The target was a tail protein found in metagenomes, or possibly one domain of it. Its site combined exposed strand edges with hydrophobic side chains from strands, loops and a helix.

Target sequence: MAAGAWVFTSTGRTSLLNGDFDLDTDLFKIALFLSTSNIGVTSTTFAGVTAEHAAANGYTAGGLPTGGGTALALSGTTTVTVDRTTDPVWTASGGSIVARWAVLYKVAGNVLCYCLLDSTPADVTATTGNTLTVAMNASGIFTLA

The starting minibinder, 63 residues long: VHDYSNSPYRFQAGAPPTLKVPDLPGKIKKLRMRDKDGHLEELELRVNEDGSVTTLSIRRIDN

The two are predicted to dock like this:
């Protein structure tokens, strides 16, 4: 199954370059949101995004970390590829995990970007005993030219 | 020994976009990140008038 591309919020783009985000030291997580979420390119704080998946069925409020704060790749002299080291994995238990959106954000801070979990679009469902993985692309989350 | 992960629900994000930042035209900014070998790099970036980002320099700051 293929998720959509990461879509960067206006605030996420500026937070990256104005010092609000430190890709080395800040904690970034991916959280799961329902189809009824208000997530969009105008989203600012993570706290302002509505309809996060309930803290149930193996999902934890706020989602899961994406690594120890290490961005992955610096390639060539002019093209920089940014990644995270950990793909979050939830194990559904006591019920299904059902979500539409993955939201990548700084903990206690702003949204960086978000994507559809199924680019059709459709909700995705992990039934009890199965895992749900949000994987970054093998080529990273974004590039700087 | 076999890995018994049987989840079909792996959702890989699409190809990474080239970032544009039209909200900060004409600015010079710095960004820190670690490369895959663990070296801390500091990037000096220019945001061009069209929102594209040009890397002006990359400097290792942690050996």
């Amino acid at each position: 199954m293929a998720a959509g591309a990461w879509v960067f919020t206006s605030t996420g783009r500026t937070s990256l370059l104005n010092g609000d985000f430190d890709l080395d030291t800040d904690l970034f997580k991916i959280a799961l949101f329902l189809s009824t979420s208000n997530i969009g390119v105008t989203s600012t704080t993570f706290a302002g995004v509505t309809a996060e998946h309930a803290a149930a069925n193996g999902y934890t409020a706020g989602g899961l970390p994406t690594g120890g704060g290490t961005a992955l790749a610096l390639s060539g002299t002019t093209t920089v590829t940014v990644d995270r080291t950990t793909d979050p994995v939830w194990t559904a238990s006591g019920g299904s995990i059902v979500a539409r959106w993955a939201v990548l954000y700084k903990v206690a801070g702003n949204v960086l970007c978000y994507c559809l979990l199924d680019s059709t679009p459709a909700d995705v469902t992990a039934t009890t005993g199965n895992t749900l993985t949000v994987a970054m692309n093998a080529s990273g989350i974004f590039t700087l030219a | 020994v076999h890995d018994y992960s049987n989840s079909p629900y792996r959702f890989q994000a699409g190809a990474p976009p080239t970032l544009k930042v039209p909200d900060l035209p004409g600015k010079i900014k710095k960004l820190r990140m670690r490369d895959k070998d663990g070296h801390l790099e500091e990037l000096e970036l220019r945001v061009n008038e069209d929102g594209s980002v040009t890397t002006l320099s990359i400097r290792r700051i942690d050996n």

The binder's first strand paired with the target's backbone at Thr133 and Ala135. A long loop then crossed target Phe142 toward the helix, and the remaining strands covered target Leu23, Leu74 and Val80. All structures and binding changes were computed predictions, and none was confirmed by measurement. Each design was compared with the incumbent, the best one so far.

## Design 1: I58Q

I58Q, in the binder's fourth strand, was predicted to diminish binding sharply. Ile58 had rested against target Leu74, and the variant could not be placed reliably. This particular sequence may have depended on that hydrophobic contact, although one contact hardly explained so large a loss. The starting design remained the incumbent.

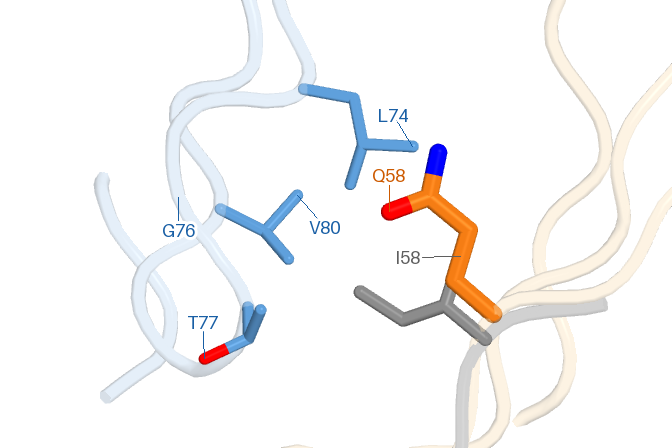
I58Q laid onto the earlier pose, with the old side chain gray, the new one orange, and target Leu74, Gly76, Thr77 and Val80 blue. These views use one predicted model apiece and draw its polar contacts as dashes; the text goes by what most predictions agree on, which may be fewer bonds.

## Design 2: E41Y

With E41Y, in the third strand, predicted affinity rose. Glu41 had lain against target Leu74, whereas the tyrosine met target Leu72, and binder Met33 gained a contact with target Thr70. An aromatic ring plausibly suited this leucine surface better than a charged carboxylate. This became the incumbent.

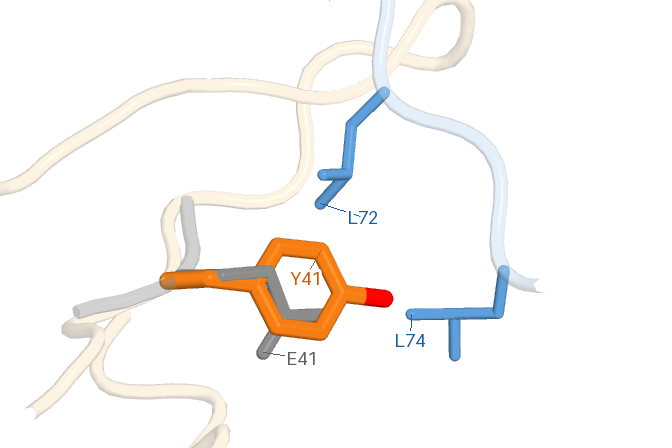
E41Y beside target Leu72 and Leu74.

## Design 3: T55I

T55I, in the fourth strand, was predicted to boost binding. Thr55 had hydrogen-bonded to the backbone of target Thr78. Isoleucine gave up that bond but reached target Thr79, Val80, Leu144 and Ala145, so broader nonpolar packing apparently outweighed the polar interaction. The substitution was carried forward with E41Y.

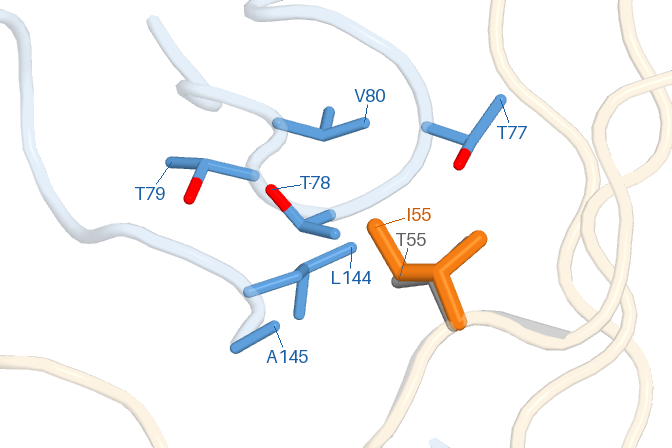
T55I among target Thr78, Thr79, Val80, Leu144 and Ala145.

## Design 4: H2I, A13Q and P17W

The loop substitutions H2I, A13Q and P17W came out far behind in the prediction. His2 had lacked a steady contact, but Ala13 and Pro17 had both touched target Trp6 while bonding to the target's backbone. No dependable pose emerged. Larger side chains may have crowded the loop, though no single substitution could be blamed, and all were dropped.

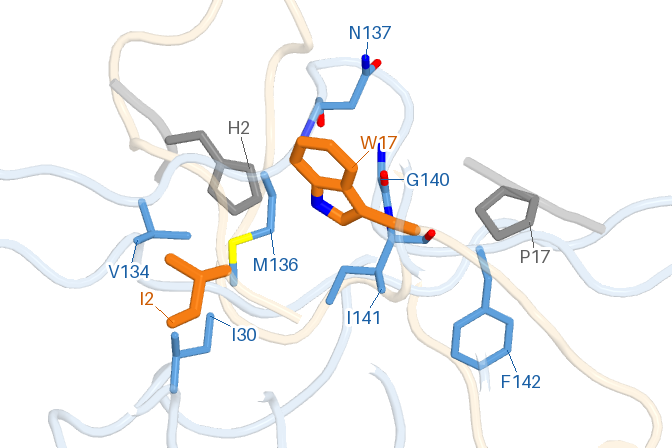
P17W and H2I laid onto the earlier pose, with target Met136, Asn137, Ile141 and Phe142.

## Design 5: R10P

Predicted affinity fell steeply with R10P, in the first strand. Arg10 had lain across target Thr133 and Ala135. Proline only grazed Thr133, and binder Gln12 lost its backbone bond to target Ala3. Proline restricts the backbone and lacks an amide hydrogen, so it probably distorted the pairing strand. Arginine stayed.

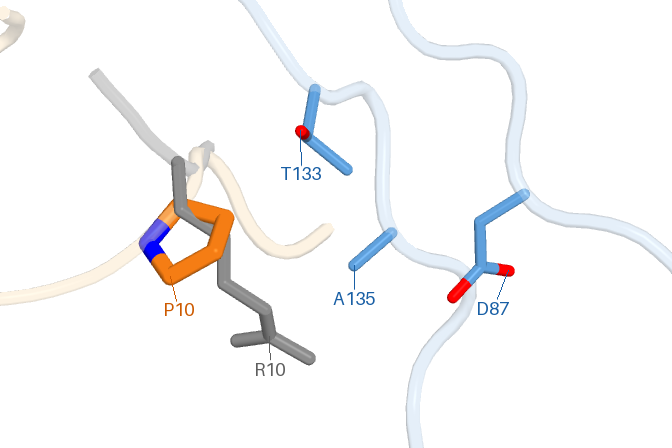
R10P near target Asp87, Thr133 and Ala135.

## Design 6: F11Y, Q12R and I58Q

Together, the strand substitutions F11Y, Q12R and I58Q left predicted affinity about level. Tyr11 kept phenylalanine's contacts with target Met1, Leu117, Val124 and Leu132. Arg12 lost glutamine's hydrogen bond to the backbone of target Met136, while Gln58 settled against target Leu74, which Ile58 by now only brushed. Glutamine at 58 was thus tolerated in this company, but the incumbent stood.

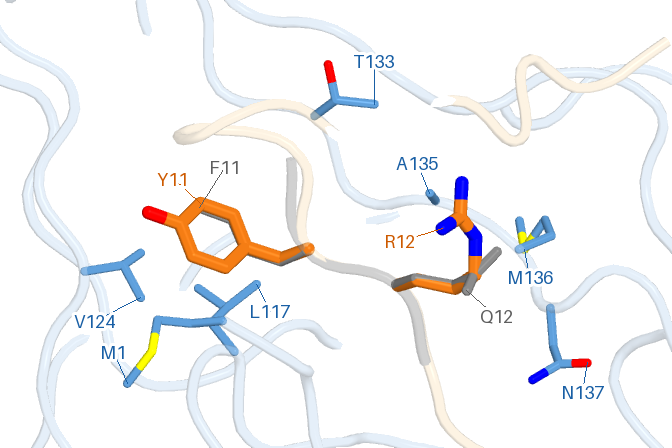
F11Y and Q12R with target Met1, Leu117, Val124, Ala135 and Met136.

## Design 7: Y41F

The Y41F variant was predicted to bind more weakly. Both rings reached from the third strand to target Leu72, so the contacts did not explain the difference. Tyrosine's hydroxyl may have suited a partly exposed position, and Tyr41 was retained.

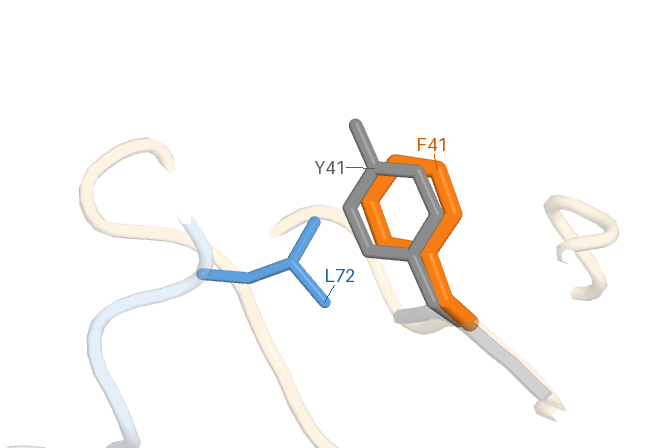
Y41F beside target Leu72.

## Design 8: L19W

L19W, in the long loop, scored far below the incumbent in the prediction. Leu19 had nestled among target Phe8, Arg13, Leu16 and Leu144, with its backbone bonded to target Thr143. With tryptophan, the binder's placement became uncertain, perhaps because the double ring was too bulky for that space. It was discarded.

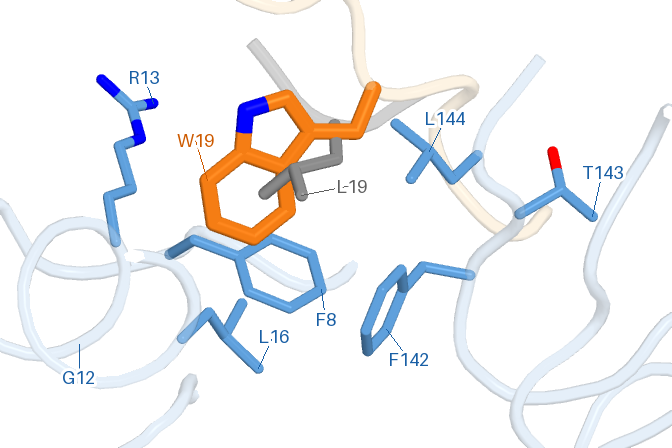
L19W among target Phe8, Arg13, Leu16 and Leu144.

## Design 9: L19V

L19V was also predicted to diminish binding greatly. Leucine's contacts around target Phe8 and Leu144 gave way to no trustworthy arrangement. Valine is shorter and branches nearer the backbone, so with both larger and smaller residues faring badly, shape seemed to matter beyond hydrophobicity. Leucine stayed.

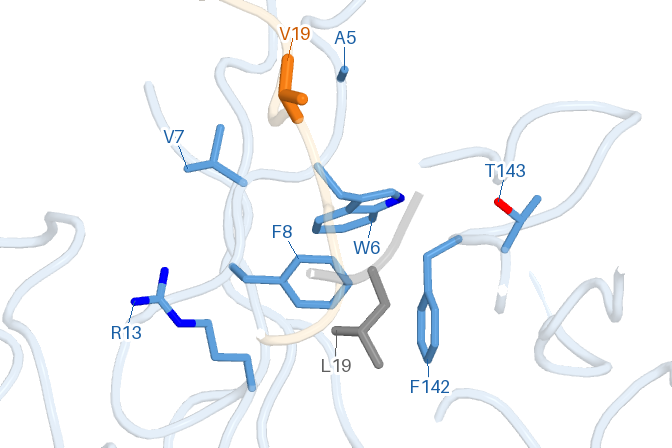
L19V laid onto the earlier pose, near target Trp6, Phe8, Arg13 and Phe142.

## Design 10: P17A

With P17A, predicted affinity fell a long way. Pro17 had touched target Trp6 and Phe142 and shared a backbone hydrogen bond with target Thr143, whereas the variant had no convincing pose. The proline ring probably supplied both packing surface and loop stiffness, and it was kept.

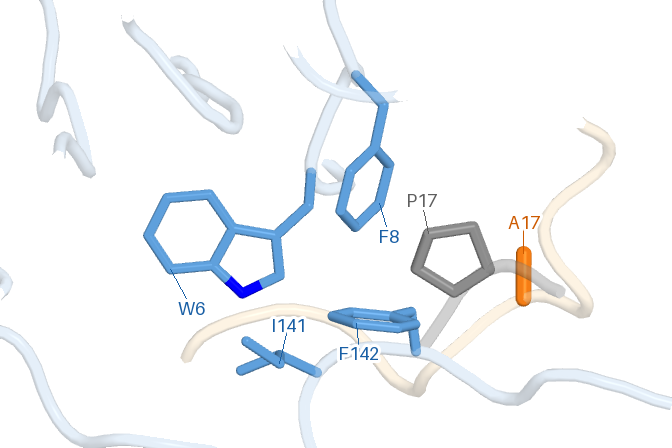
P17A with target Trp6, Phe8, Ile141 and Phe142.

## Design 11: P16L

Next door, P16L came out well behind in the prediction, a large loss. Leucine kept most of proline's contacts, including target Asn137 and Ser139 through Phe142, but lost Thr143. Farther off, binder Arg10 parted from target Thr133, and binder Phe11 from target Leu117. A changed loop shape may have disturbed the first strand. The incumbent held.

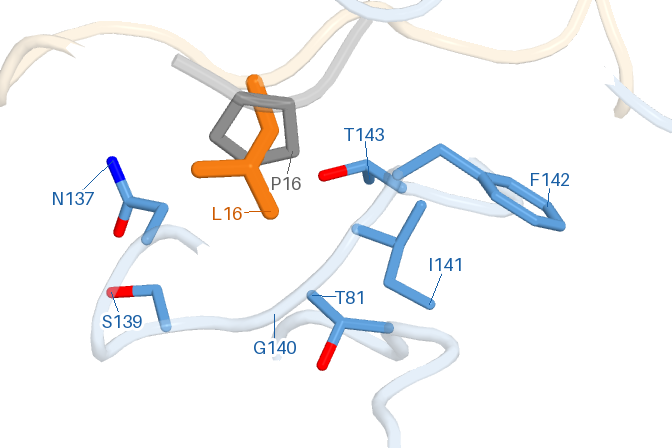
P16L against target Asn137 and Ser139 through Thr143.

## Design 12: K20S

The K20S variant was predicted to bind far more weakly and was set aside. Lys20, in the same loop, had only skimmed target Arg13, yet with serine the binder could not be positioned with confidence. So faint a contact did not account for the result.

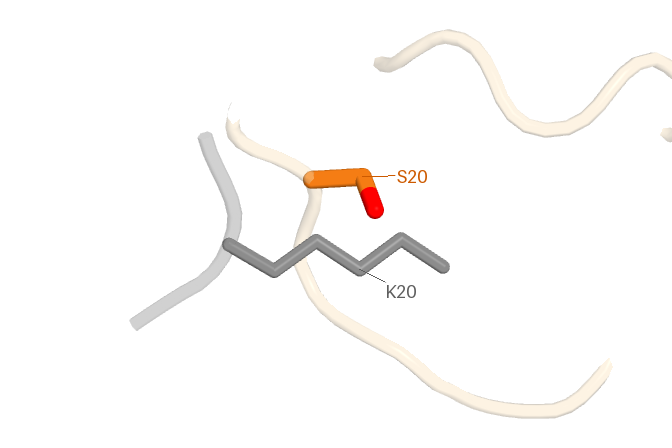
K20S, with no target residue close enough to be drawn.

## Design 13: H2I

H2I on its own scored far below the incumbent in the prediction. Near the binder's amino terminus, His2 had no lasting partner, and isoleucine made only glancing contact with target Gly129 and Asn130. The contacts offered no explanation, but the result showed that design 4 need not have suffered from crowding. Histidine remained.

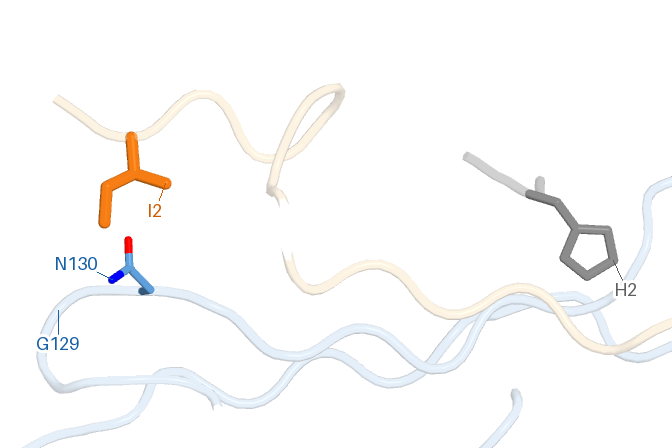
H2I near target Gly129 and Asn130, with the old binder laid onto the new pose.

## Design 14: Y9R, F11V and R34M

Combining Y9R, F11V and R34M was predicted to diminish binding severely. In the first strand, Tyr9 had covered target Thr125, Ala126 and Asn130, and Phe11 the hydrophobic patch around target Leu117. Arg34, in the second strand, had formed a salt bridge with target Asp24. No reliable complex resulted. Lost aromatic packing or lost charge pairing could each have contributed, and none of the substitutions was kept.

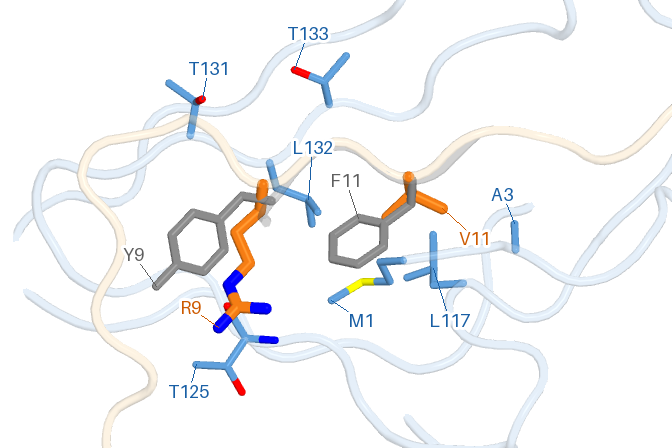
F11V and Y9R with target Met1, Leu117, Thr125 and Leu132.

## Design 15: Y9S, T18N and L19K

Predicted affinity fell heavily with Y9S, T18N and L19K. These removed the ring beside target Ala126, replaced a threonine hydrogen-bonded to target Thr143, and put a charge where leucine had met target Phe8 and Arg13. The new pose was uncertain. Lysine was a plausible culprit given the sensitivity of position 19, but it was not tested alone. The incumbent was unchanged.

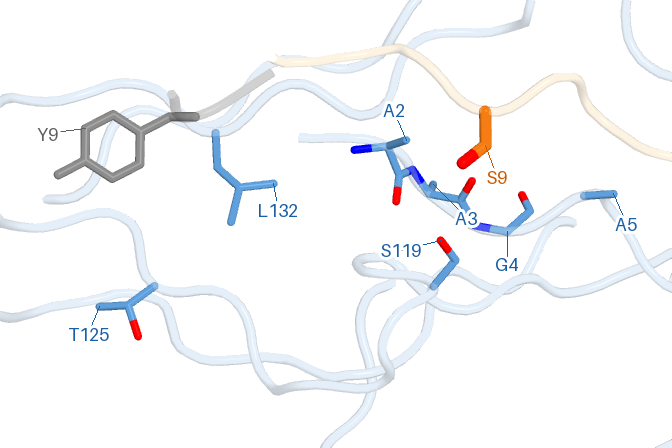
Y9S laid onto the earlier pose, with target Ala3, Ser119, Thr125 and Leu132.

## Design 16: Q12R, P25K and I58Q

The design carrying Q12R, P25K and I58Q was predicted to bind more tightly, and all three were kept. Arg12 preserved the backbone bond to target Ala3 but lost the bond to target Met136, and Gln58 rested on target Leu74. Loop position 25 made no steady contact before or after. Elsewhere, the backbone of binder Lys20 bonded to target Arg13, and target Leu144 traded binder Leu19 for Val53. Design 6 had shared Q12R and I58Q, so adding Lys25, retaining Phe11, or both may have made the difference.

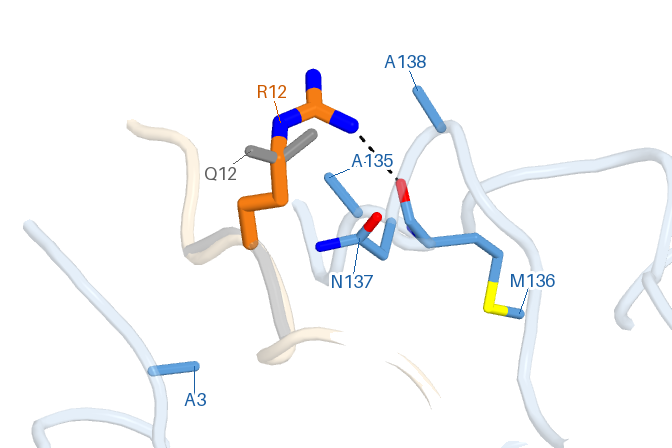
Q12R with target Ala3, Ala135, Met136 and Asn137.

## What the predictions favored

Design 16 was the best overall. It carried Q12R, P25K, E41Y, T55I and I58Q, came out far ahead of the start in the prediction, and had a confidently modelled interface.

Final sequence: VHDYSNSPYRFRAGAPPTLKVPDLKGKIKKLRMRDKDGHLYELELRVNEDGSVTILSQRRIDN

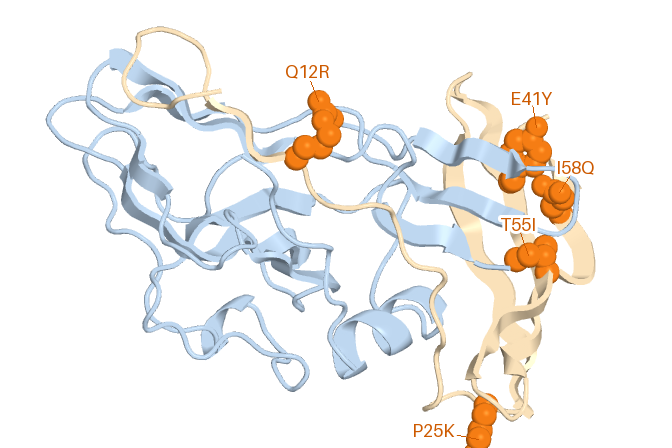
The whole final complex, with the target pale blue, the binder pale orange and side chains that differ from the start as orange spheres.

The predictions favored a first strand paired with target Thr133 and Ala135, with an aromatic residue at binder position 11 against the patch around target Leu117. In the binder's loop they favored prolines at 16 and 17 and leucine at 19, lying along target Phe8, Phe142 and Thr143. The individually demonstrated predicted gains lay in the later strands: tyrosine at 41 by target Leu72 and Leu74, and hydrophobic isoleucine at 55 by target Val80. Binder Arg34 retained its salt bridge to target Asp24, though its contribution was never isolated, and Arg12, Lys25 and Gln58 were favored only as a set.

The predictions disfavored proline at binder position 10, a larger or smaller side chain at 19, removal of the hydroxyl at 41, and glutamine at 58 alone in the starting sequence. They also favored leaving the binder's His2 and Lys20 in place, since sparse contact with the target did not make a position safe to change.